Side-chain swaps in a nanobody designed against a Paracoccaceae lipocalin

The starting design was a 122-residue nanobody (VHH), modelled against a helix of a Paracoccaceae lipocalin and the neighbouring strand and loop residues. All structures were computed, and every effect on binding was a judgement drawn from the predicted interface, not a measurement.

Target sequence: MKNLILSTFLLLTACTPAPQQVPTFRNKTAPITSIALFDATKFSGSWQVVASYQQQLCALDVALVKPDRLNWAEYKCAGSIDRMEALITGPGRFSPEAGLHKAQSHWVMWVDQSYRTAVIGTPGGEFGMILNRGHDIAADRMKAAREILAWNGYDLAALVLREHD

Starting nanobody: QVQLQESGGGLVQPGGSLRLSCAASGFTFSTYVMSWVRQAPGEGREWVSDIFWSGGITYYADSVKGRFTIARDNVKNTLYLLMDSLKSDDTAVYYCARNASSGSGRRDYKYWGQGTQVTVSS

Residues were numbered sequentially along each chain, not by an antibody convention. The nanobody gathered around W151 on the target helix, contacting it through V33 in CDR1, D50, F52 and Y59 in CDR2, and N99 and R107 in CDR3. Binder F52, I57 and Y59 covered target I148, and binder S104 hydrogen-bonded to target E147. From the framework, W47, Y60 and K65 met the target loop carrying P31, T33 and S34, while D62 formed a salt bridge with target R93. Each trial made one or more swaps in the working design, the best nanobody up to that point.

1. Y59M+G105V+R107M came out far behind the starting design in the prediction. Binder Y59 had rested against target T33, I148 and W151 and hydrogen-bonded to the M109 backbone. Binder R107 had bonded to the backbone of target P31 and W151, whereas G105 had only grazed the helix. Methionine could replace neither polar group, a plausible cost, but the variant could not be placed reliably and the three effects could not be separated.

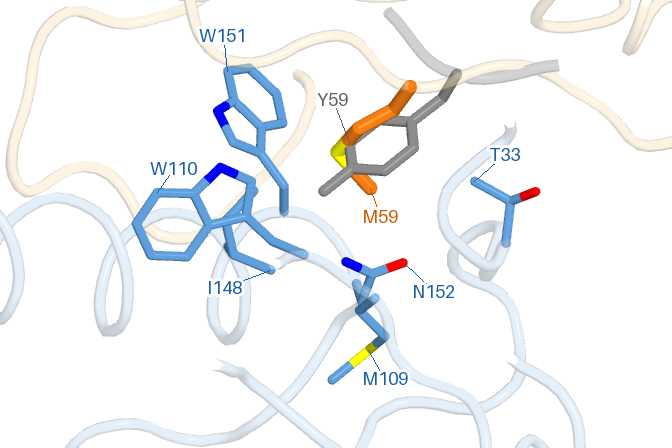
Y59M is shown with the old side chain in gray, the new one in orange, and target residues including T33, M109, I148 and W151 in blue. Only one of the repeated predictions is pictured each time, with dashes for its possible hydrogen bonds; only those that persist from model to model count as bonds in the text.

2. D50S+Y59V+R107K was predicted to diminish binding greatly. All three original residues had contacted target W151, with binder D50 both touching it and hydrogen-bonding to it. The smaller replacements may have fallen short of their partners, even with lysine preserving the positive charge, although no dependable pose emerged to confirm this.

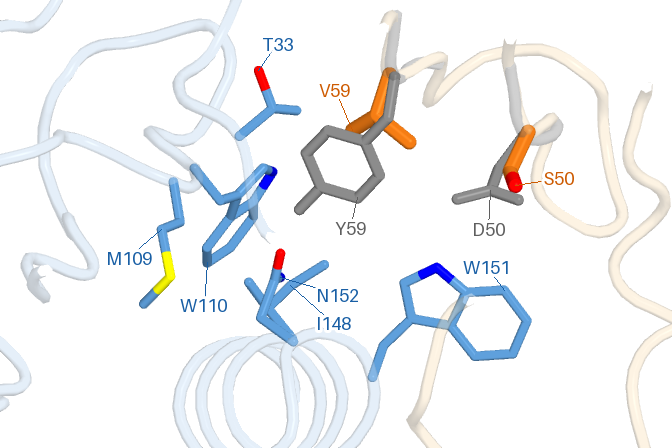
Y59V and D50S are drawn beside target T33, M109, I148 and W151.

3. With N99D, the nanobody fell far behind in the prediction. Binder N99 had lain against target W151, and aspartate offered nearly the same shape with a negative charge. Its contacts were uncertain, but burying that charge beside the indole ring, which acidic binder D50 also touched, was a likely penalty.

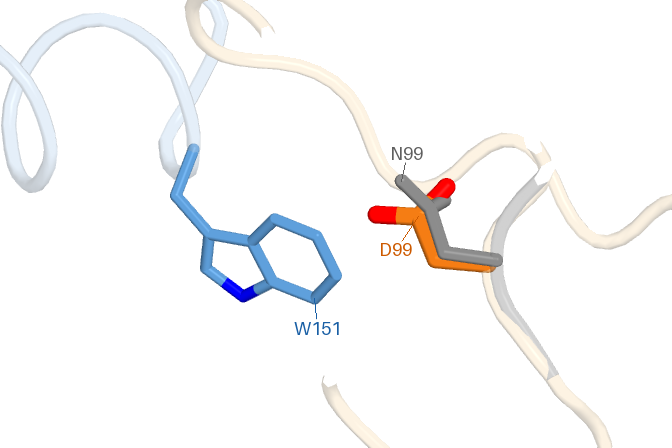
N99D is shown next to target W151.

4. Y59A was predicted to diminish binding sharply. Alanine removed the tyrosine's ring and hydroxyl, and the complex no longer settled into a credible arrangement. This single swap suggested that the interface depended on a side chain able to span target T33, I148 and W151 while reaching the M109 backbone.

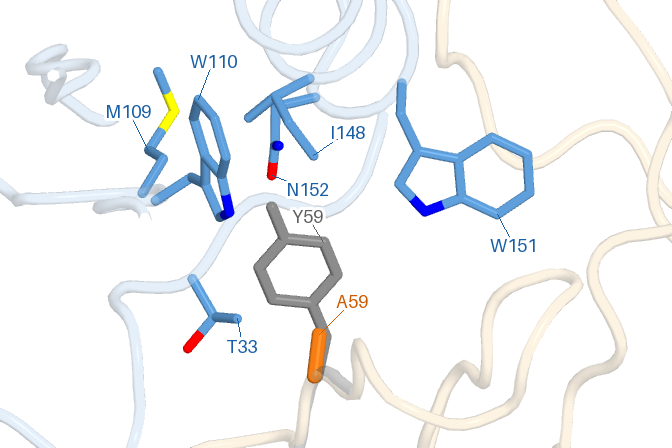
Y59A appears among target T33, M109, I148 and W151.

5. F52W came out behind in the prediction, though by less than the earlier variants. The binder's phenyl ring had sat against target I148 and W151. Tryptophan kept the aromatic character, so its larger ring may have fitted that space poorly; the modelled placement was too uncertain to tell.

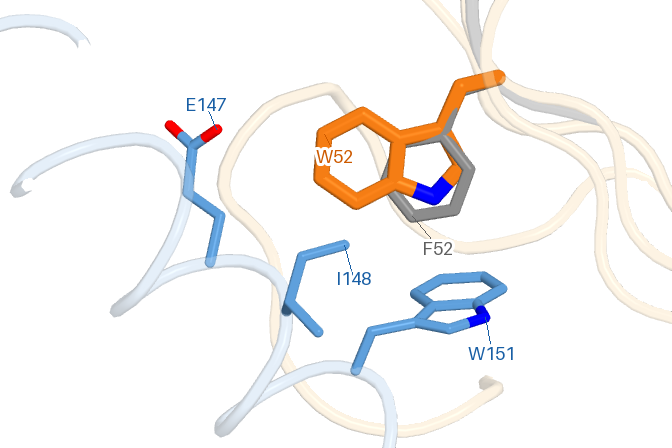
F52W is drawn with target E147, I148 and W151.

6. R107I greatly diminished predicted binding. The arginine had lain along target P31 and W151 and hydrogen-bonded to the backbone of both. No trustworthy structure resulted, but a short, branched hydrocarbon presumably lacked the reach and the hydrogen-bond donors that suited this site.

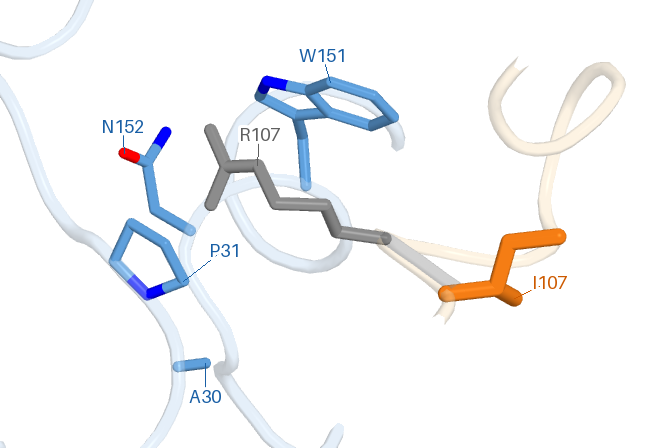
R107I is shown near target A30, P31, W151 and N152.

7. Y59W+N99F+R106I finished far behind in the prediction. Two swaps enlarged binder residues already touching target W151, and the third replaced an arginine that had only brushed target A150 and W151. Crowding was one possible explanation, but the pose was unresolved and no swap could be singled out.

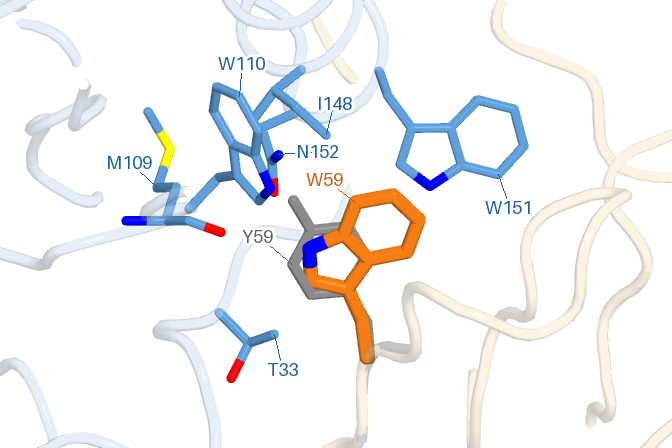
Y59W is displayed against target T33, M109, I148 and W151.

8. Y59V, now tried alone, was predicted to diminish binding severely, so it could have sufficed for the loss in trial 2. As with alanine, the nanobody had no reliable placement. Hydrophobicity by itself apparently could not replace the tyrosine's broad packing and its bond to the target M109 backbone.

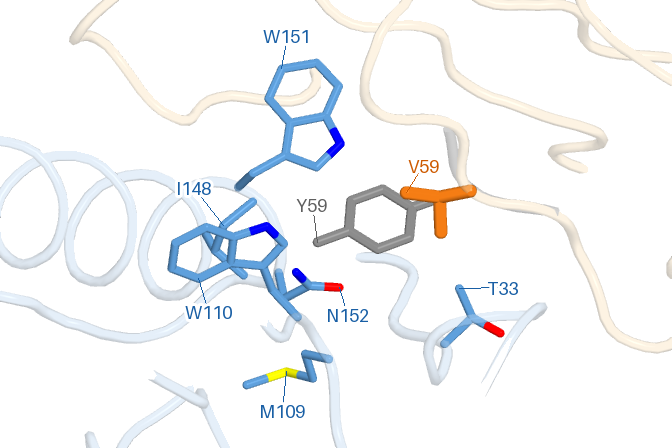
Y59V is pictured with target T33, M109, I148 and W151.

9. S54F was predicted to boost binding over the starting design. The CDR2 serine had made no consistent contact, whereas phenylalanine reached target A144 on the helix. The small alanine probably left room for a ring to cover additional nonpolar surface. S54F was carried into the working design.

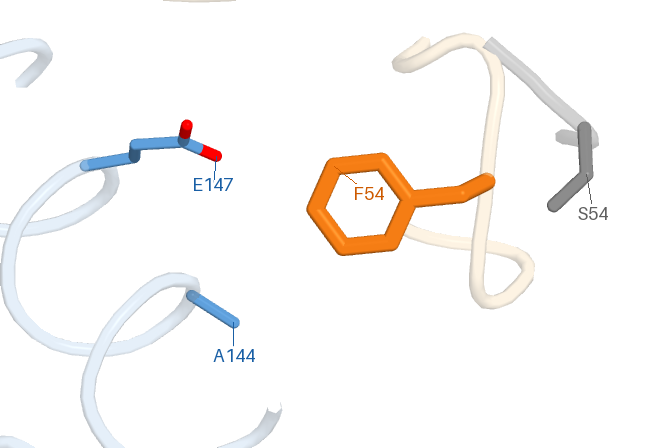
S54F is shown beside target A144 and E147.

10. S35F came out far behind the new working design in the prediction. Binder S35, in CDR1, had only skimmed target W151. A bulky ring there may have intruded on the space for that tryptophan or disturbed the nanobody's own packing, but no firm pose was available to distinguish these readings.

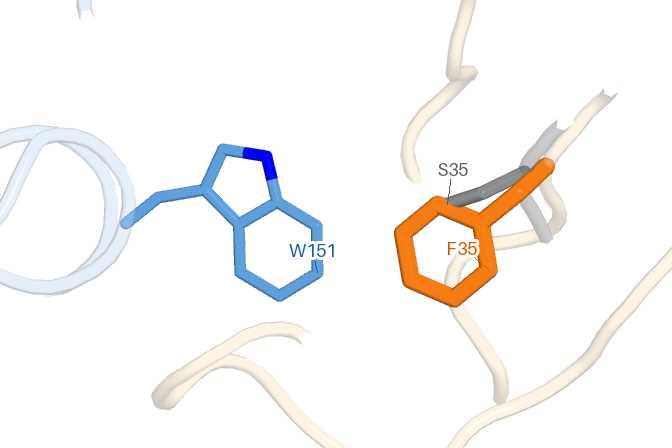
S35F is drawn next to target W151.

11. I57D+S104D+R107V was predicted to diminish binding by a wide margin. Binder I57 had contacted target W110 and I148, and binder S104 had hydrogen-bonded to target E147. The swaps risked placing one carboxylate on a hydrophobic patch and another beside a like charge, while removing the arginine whose replacement had been costly in trial 6. With the new contacts undetermined, any of these could have contributed.

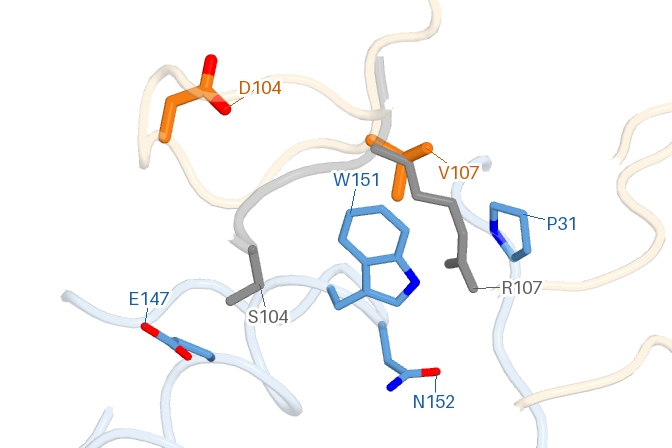
R107V and S104D appear with target P31, E147, W151 and N152.

12. For V33T+D50F+S104H, the prediction put the variant far behind. The swaps made one binder contact with target W151 more polar, removed the aspartate that hydrogen-bonded to it, and enlarged the serine facing target E147. The complex was not modelled convincingly, leaving the individual costs unknown.

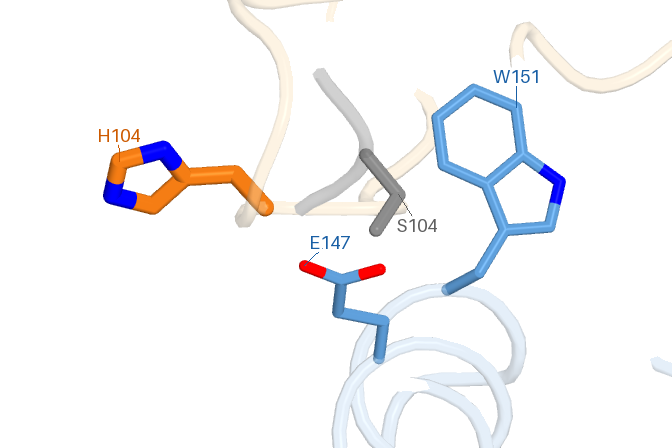
S104H is shown with target E147 and W151.

13. I57F came out ahead in the prediction. Phenylalanine retained the contacts with target W110 and I148 and added target I35, suggesting that the ring filled this hydrophobic patch more completely. Elsewhere, binder W53 gained packing against target K143 and E147 and a hydrogen bond to the latter. In the framework, W47 lost contact with target P31, and Y60 and K65 lost their hydrogen bonds to target T33. I57F joined S54F in the working design.

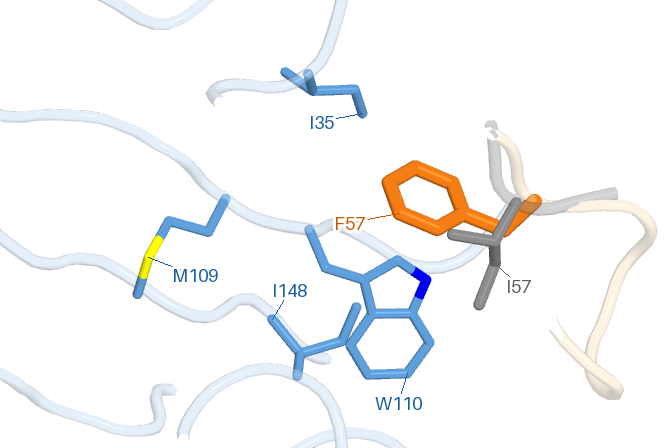
I57F is drawn among target I35, M109, W110 and I148.

14. D50W+W53I+N99L strongly diminished predicted binding. Binder W53 had covered target K143, A144 and E147, while binder D50 and N99 had both met target W151. Less coverage of the helix, lost hydrogen bonds and extra bulk around W151 were all possible causes, which the uncertain pose could not separate.

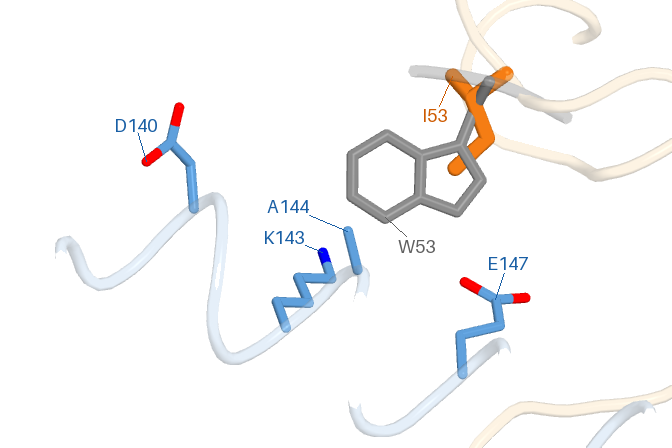
W53I is pictured alongside target D140, K143, A144 and E147.

15. V33I+N99G+D108E was predicted to boost binding. Binder I33 kept the packing against target W151, which G99 now touched only lightly; binder E108 also brushed it, where aspartate had made no steady contact. The framework contacts lost in trial 13 returned. Meanwhile, binder W53 gave up target K143 and its hydrogen bond to target E147, and binder Y59 parted from target I148. Redistributing bulk around W151 may have reseated the nanobody, but no swap could be credited alone. All three were carried forward.

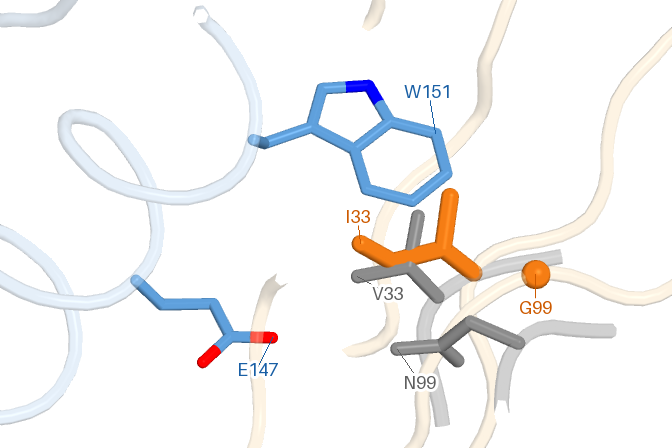
V33I and N99G are shown near target E147 and W151.

16. G105P came out behind the working design in the prediction. By this stage the glycine formed a backbone-to-backbone hydrogen bond with target W151, whereas proline lay against target E147. Proline's constrained backbone and missing amide hydrogen may explain the lost bond, for which the new packing apparently did not compensate. The glycine was retained.

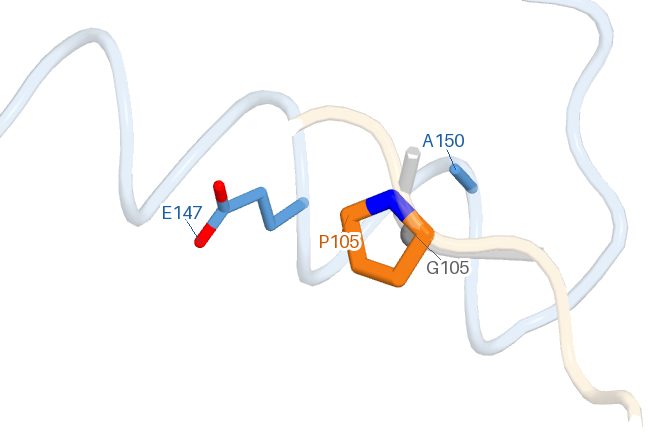
G105P is drawn beside target E147 and A150.

The best design overall was that of trial 15, which carried V33I+S54F+I57F+N99G+D108E and came out far ahead of the start in the prediction.

Final nanobody: QVQLQESGGGLVQPGGSLRLSCAASGFTFSTYIMSWVRQAPGEGREWVSDIFWFGGFTYYADSVKGRFTIARDNVKNTLYLLMDSLKSDDTAVYYCARGASSGSGRREYKYWGQGTQVTVSS

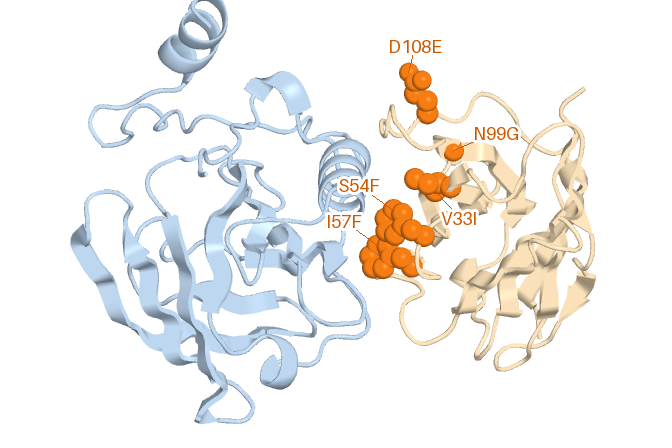
The final complex is shown with the target in pale blue, the binder in pale orange, and side chains that differ from the start as orange spheres.

Taken together, the predictions favored a binder that enclosed target W151, finally through I33, D50, F52, Y59, A100, R107, Y109 and the backbone of G105. Single swaps supported keeping tyrosine at binder position 59, where it ultimately hydrogen-bonded to target M109 and N152, along with phenylalanine at 52, the long arginine at 107 and glycine at 105. Support for D50 was weaker, since it was only changed in combination, as was support for each of I33, G99 and E108. The clearest gains came from phenylalanines at binder positions 54 and 57, which between them covered target I35, W110, A144 and I148, while the framework held the target's P31 to S34 loop and R93. The predictions disfavored small aliphatic residues at binder position 59, isoleucine at 107, a negative charge at 99, added ring bulk at 35 or 52, and proline at 105. Extra aromatic surface thus appeared to suit the hydrophobic patch beside target W151 better than the close quarters immediately around it.